Student: The target is a putative transcriptional regulator from Actinomycetes: MTDITPGVVQIPEGGAVREVLDRIGDKWSLMIIGTLRHGPMRFGEIQTTVAGISQRMLTLTLNRLVNDSLVTRTVFPEIPPRVEYDLTELGRTLLPLVMSLAEWAMAHHEEIIARRTSK

The starting design is a 91-residue minibinder: SSEKEEELEEMKEEWEELVKELAEILKKYVKKEGLDVDDEENKKEFKRLYLAFLADNGQDYEEKAKEFGREKVEKILDEFLEMLIELLRER

Folding the sequences together gives this model.
Amino acid sequence: MTDITPGVVQIPEGGAVREVLDRIGDKWSLMIIGTLRHGPMRFGEIQTTVAGISQRMLTLTLNRLVNDSLVTRTVFPEIPPRVEYDLTELGRTLLPLVMSLAEWAMAHHEEIIARRTSK
Amino acid sequence: SSEKEEELEEMKEEWEELVKELAEILKKYVKKEGLDVDDEENKKEFKRLYLAFLADNGQDYEEKAKEFGREKVEKILDEFLEMLIELLRER
């Protein structure tokens, strides 16, 4: 039985938010989700679009997104086989949030840089 | 070091899953085309297909060879190619 400091209240919504952010709150997950907005893409296409991502990081991130059912991996059994990644229905519900963050960043990045460098 | 060894084992696990997945696809192709899996020209084609499949799954051979050492990765590739041939031979 773990002791809990008297008066401390656990806030359930903060716990759920932390759990989700721990899984998908990194820049690579968000950039990949945004990249897939227009439909399925192959691994190399995603890597080229997400500037600076390493093959290992893209692999790990895609595997995590697939495991969390935010992205689907489909193998087309033609010869040679073709593999595509696409947002699931659940993953697509994140797009408005990701796009809103991107819009905010584009609208404010110069101001943020200016304020940082004028200090 | 220990972290590099873990990353190599991660690669091997992924390559093993991918070779099994590719084998299921190629079994149908081998049967349809009547290919002899022990023919040297067919083995070259299976190698080409496995390398392409690896690349499409984030396991590009040249990147892994640079990361983990070309000689070591080549031996691992040879082992999985033998596994692929055995899987294609099974009924």

How does it sit on the target?

Tutor: The structures and binding outcomes here are all computer predictions, not measurements. The binder's L22, I25, Y29, L49 and F53, from helices 1 and 2, gather around a target loop carrying P77, I79, P80 and P81. Among the binder's acidic residues, E7 and E10 pair with target R56, E21 with R73, and D56 with R42.

Student: Binder E63, in helix 3, rests against target Q55. Is E63->A neutral for binding?

Tutor: Yes, it is predicted to be neutral. Alanine only grazes Q55, suggesting that this contact contributes little.

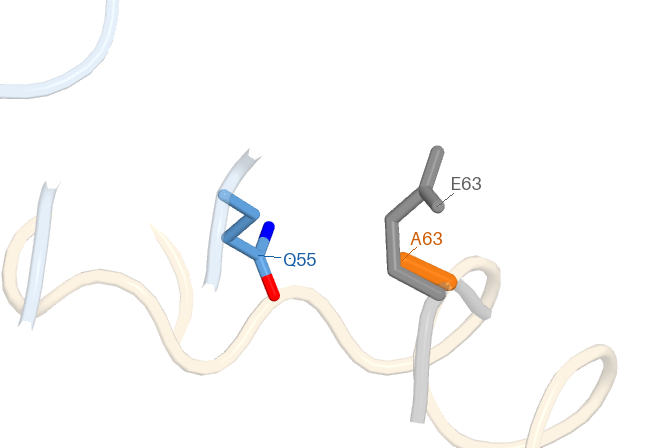
E63->A beside target Q55, with the old side chain gray, the new one orange and target residues blue. In every panel, a dashed line is a polar contact in that particular model; some don't hold up in repeat predictions, and the text doesn't count them.

Student: Binder E7, in helix 1, forms a salt bridge with target R56. How would you characterise E7->Q?

Tutor: Predicted binding is about unchanged. Glutamine loses the bridge but still lies against R56. Binder E10 may supply enough charge there.

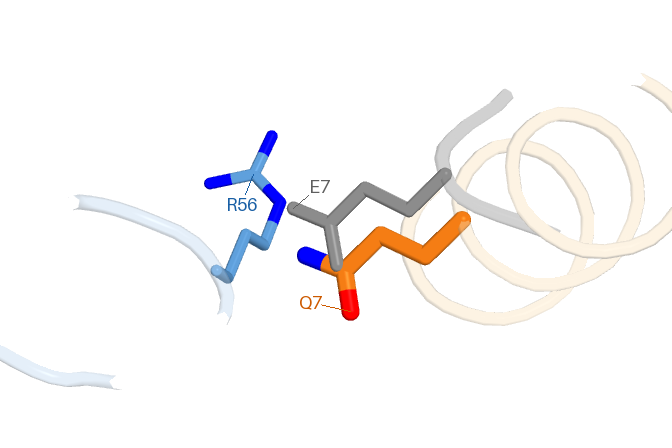
E7->Q beside target R56.

Student: Binder L49, in helix 2, touches target I79 and P80. Would L49->K compromise the hold?

Tutor: Yes, the modelled hold weakens. Lysine keeps both contacts, while binder A52 gains target P80 and binder F53 loses target V75. A charge probably suits this nonpolar loop poorly.

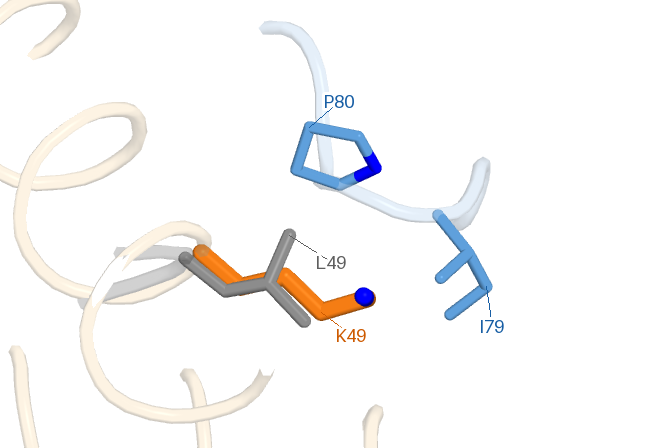
L49->K beside target I79 and P80.

Student: Binder R48, in helix 2, has no lasting target contact. Assuming R48->K, is binding predicted to drop?

Tutor: No, it is predicted to stay level. Lysine keeps the charge and likewise finds no regular partner on the target.

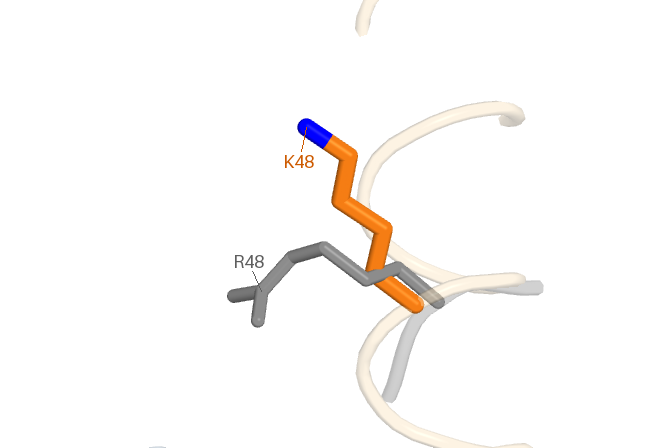
R48->K, with no target residue near enough to draw.

Student: Binder D56, in helix 2, bridges to target R42, and both touches V83 and hydrogen-bonds to its backbone. Is D56->H neutral?

Tutor: No, it is predicted to be detrimental. Histidine trades those contacts for a hydrogen bond to the backbone of target P81, apparently poor compensation.

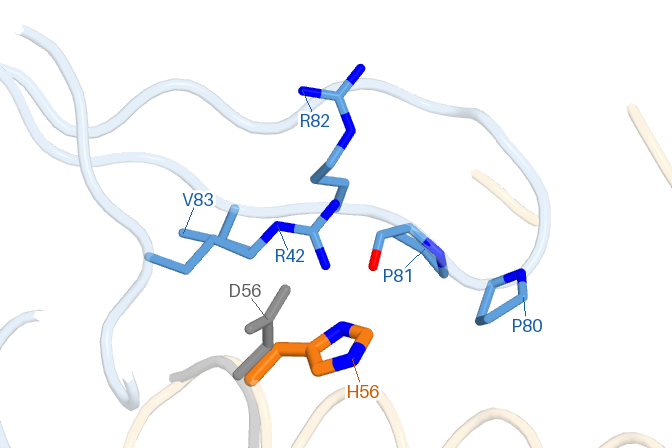
D56->H among target R42, P81 and V83.

Student: And how would you characterise D56->Y, replacing that same partner of R42 and V83?

Tutor: Computed binding is impaired. The ring lies against target P80, P81 and V83, but that seemingly cannot replace the salt bridge and hydrogen bond.

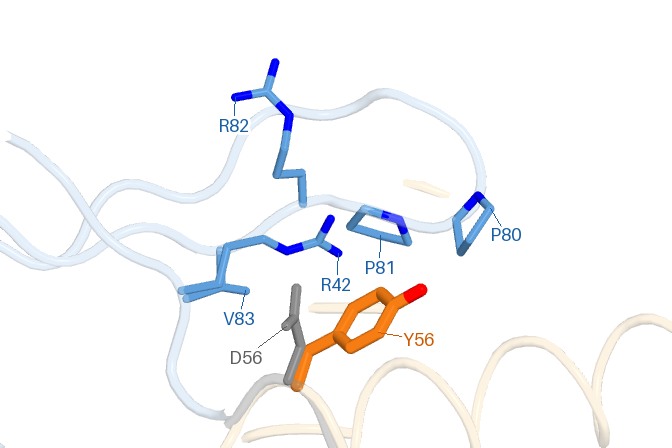
D56->Y among target R42, P80, P81 and V83.

Student: Would E7->A, removing the acid paired with target R56, loosen the hold?

Tutor: Unlikely; the predicted hold stays about the same. Alanine hardly reaches R56, so even the side chain's bulk appears dispensable.

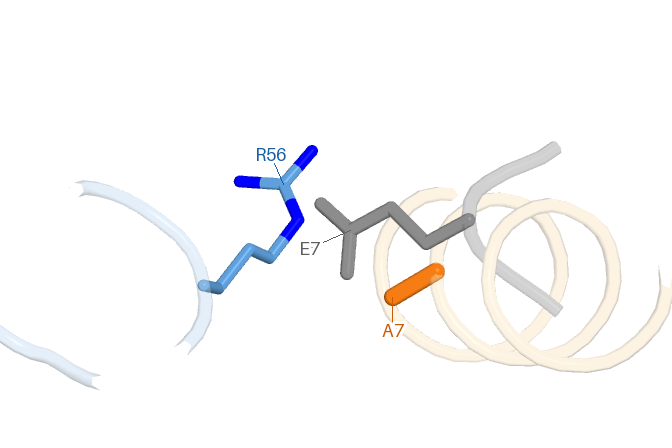
E7->A beside target R56.

Student: Binder E21, in helix 1, forms a salt bridge with R73 on a target strand. With E21->D, is binding predicted to drop?

Tutor: Yes, it is predicted to drop sharply. Aspartate keeps the charge but only brushes R73. Being one carbon shorter, it probably lacks the reach.

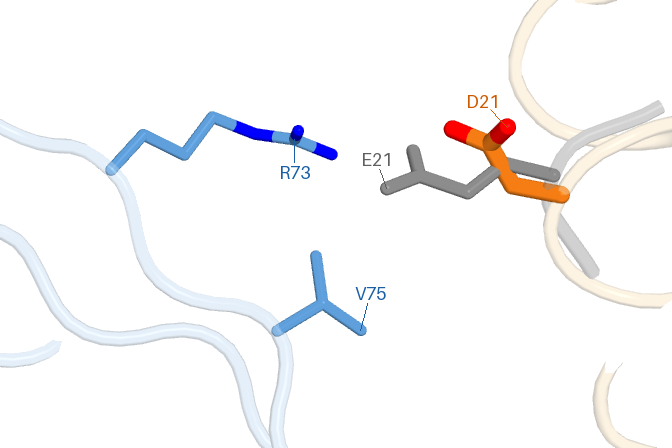
E21->D beside target R73 and V75.

Student: Is E21->L, at that same bridge to R73, a neutral change?

Tutor: No, it is predicted to be highly detrimental. Leucine meets target V75 instead, and binder L49 loses target I79. Nonpolar contact seems no substitute for the charge pair.

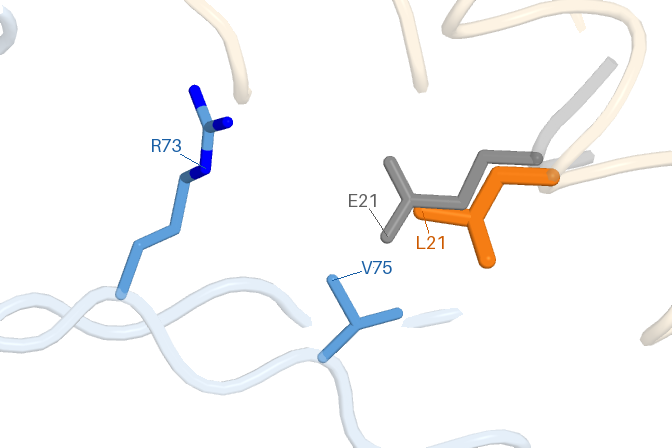
E21->L beside target R73 and V75.

Student: Binder Q59, in a loop, skims Q55 and T59 on a target helix. What is the outcome of Q59->L?

Tutor: Predicted binding is impaired. Leucine retains only a faint touch on Q55. Such marginal contacts do not explain the decline.

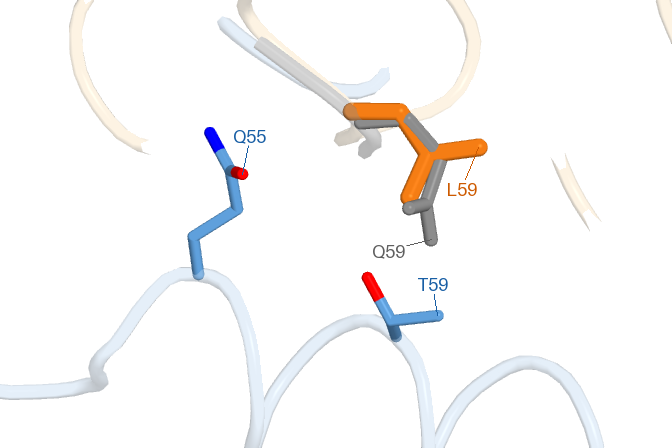
Q59->L beside target Q55 and T59.

Student: Would L49->I compromise the hold where leucine meets target I79 and P80?

Tutor: Unlikely; the hold is predicted to tighten, and this variant becomes the running best. Isoleucine keeps both contacts. Binder A52 gains target P80 and binder F53 loses target V75, but lysine causes those shifts too, so they cannot alone explain the gain. Perhaps an uncharged chain branching nearer the backbone fits this loop better.

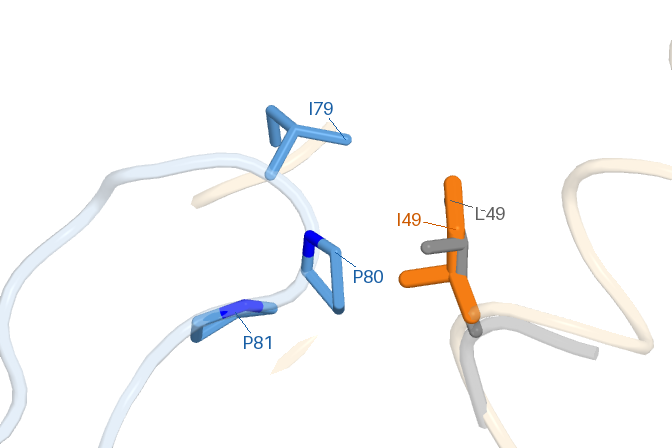
L49->I beside target I79, P80 and P81.

Student: With I49 carried forward, binder E63 hydrogen-bonds to target Q55. If E63->L is added, is binding predicted to fall?

Tutor: No, it is expected to stay level. Leucine scarcely contacts Q55, so the hydrogen bond appears to matter little.

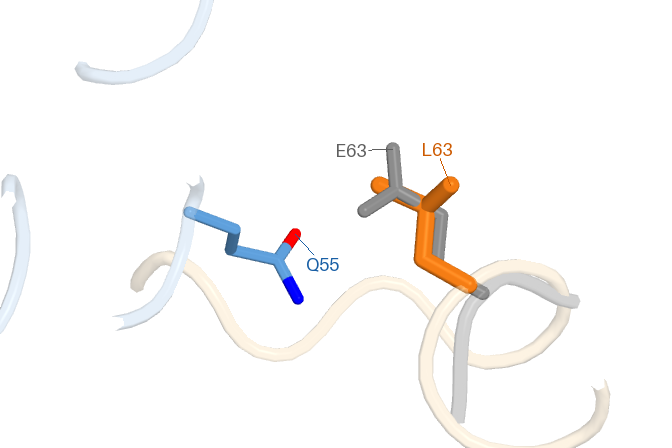
E63->L beside target Q55.

Student: Binder L26, in helix 1, just grazes target I79. Is L26->M neutral?

Tutor: Yes, neutral in the prediction. Methionine touches I79 just as lightly, leaving the interface much the same.

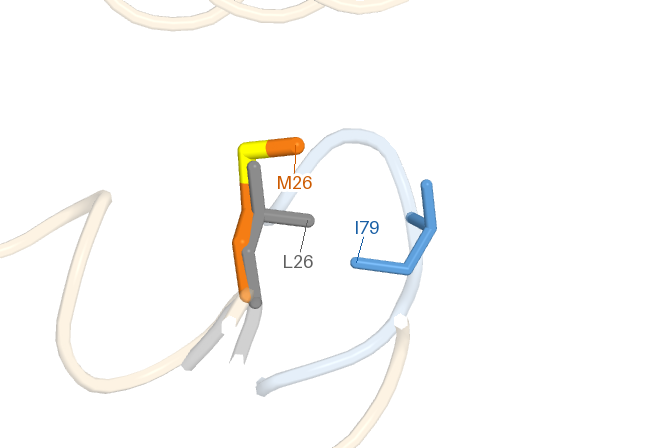
L26->M beside target I79.

Student: How would you characterise E21->K, at the bridge to target R73?

Tutor: Modelled binding is greatly impaired. Lysine lies against target V75, as does binder F53 again, while binder A52 loses target P80. The bridge is gone, and like charges may repel.

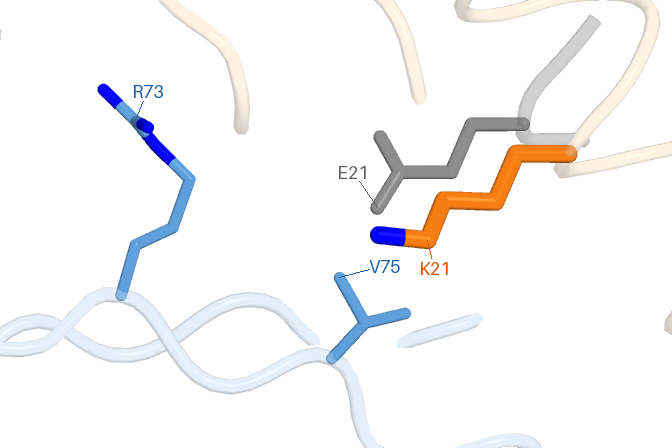
E21->K beside target R73 and V75.

Student: Would D56->M compromise the hold where aspartate bonds to target R42 and V83?

Tutor: Yes, a weaker hold is expected. Methionine rests against target P80, P81 and V83, and binder A52 loses P80. As with tyrosine, the missing polar bonds are the likely cost.

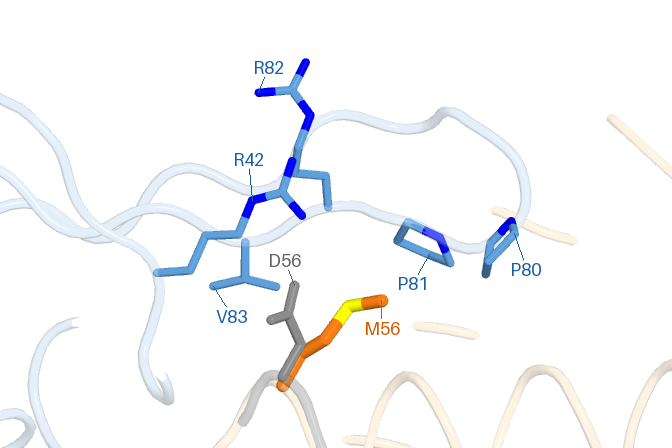
D56->M among target R42, P80, P81 and V83.

Student: Suppose E21->D shortens the partner of target R73 again, now alongside binder I49. Is binding predicted to drop?

Tutor: Yes, it is predicted to fall below the running best. Aspartate makes no lasting target contact, which again points to insufficient reach.

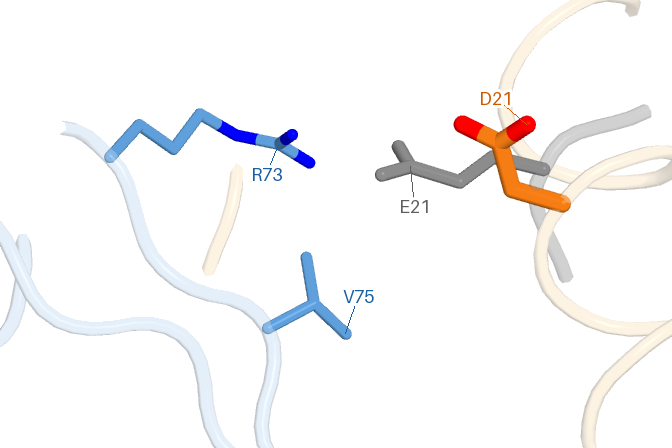
E21->D beside target R73 and V75.

Student: Is D56->E, lengthening the partner of target R42 and V83, neutral?

Tutor: No, it is predicted to be beneficial, and this variant becomes the running best. Glutamate keeps all of aspartate's contacts and also leans against target R82, although binder F53 loses target V83 and binder D60 loses its backbone hydrogen bond to target Q55. The extra length probably improves the fit while preserving the acid's bonds.

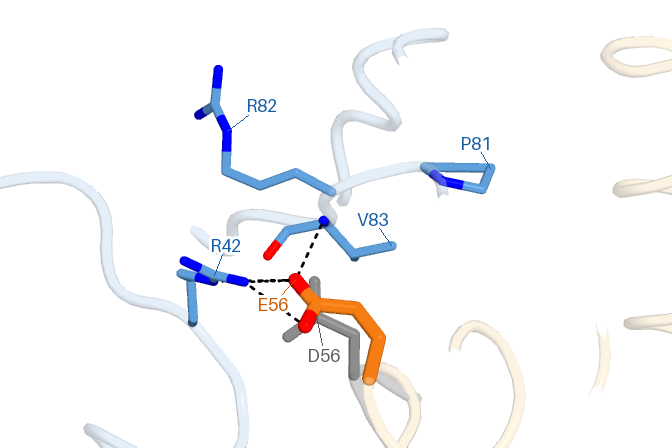
D56->E among target R42, R82 and V83.

Student: Which design is best overall?

Tutor: The one carrying L49->I + D56->E, predicted to bind far better than the start, with a confidently modelled interface: SSEKEEELEEMKEEWEELVKELAEILKKYVKKEGLDVDDEENKKEFKRIYLAFLAENGQDYEEKAKEFGREKVEKILDEFLEMLIELLRER

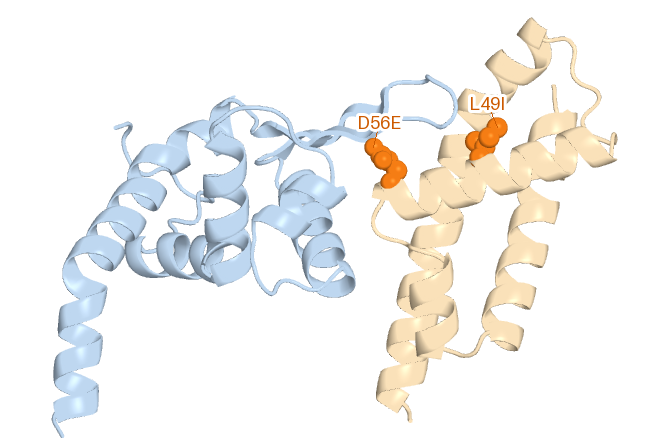
The final complex, target pale blue and binder pale orange, with the side chains from L49->I + D56->E as orange spheres.

Student: So what does this target want from a binder?

Tutor: The predictions favor glutamate at binder position 21, long enough to reach target R73, and an acid at 56, preferably glutamate, for target R42 and the V83 backbone. They also favor a nonpolar side chain at 49, with isoleucine ahead of leucine, against target I79 and P80. Binder L22, I25, Y29, A52 and F53 complete the cover of that proline-rich loop, though no variant tests them.

Binder positions 7, 26, 48 and 63 tolerate the edits tried. The predictions argue against shortening or removing the acid at 21, giving up the acid at 56 for bulk, and placing lysine at 49 or leucine at 59.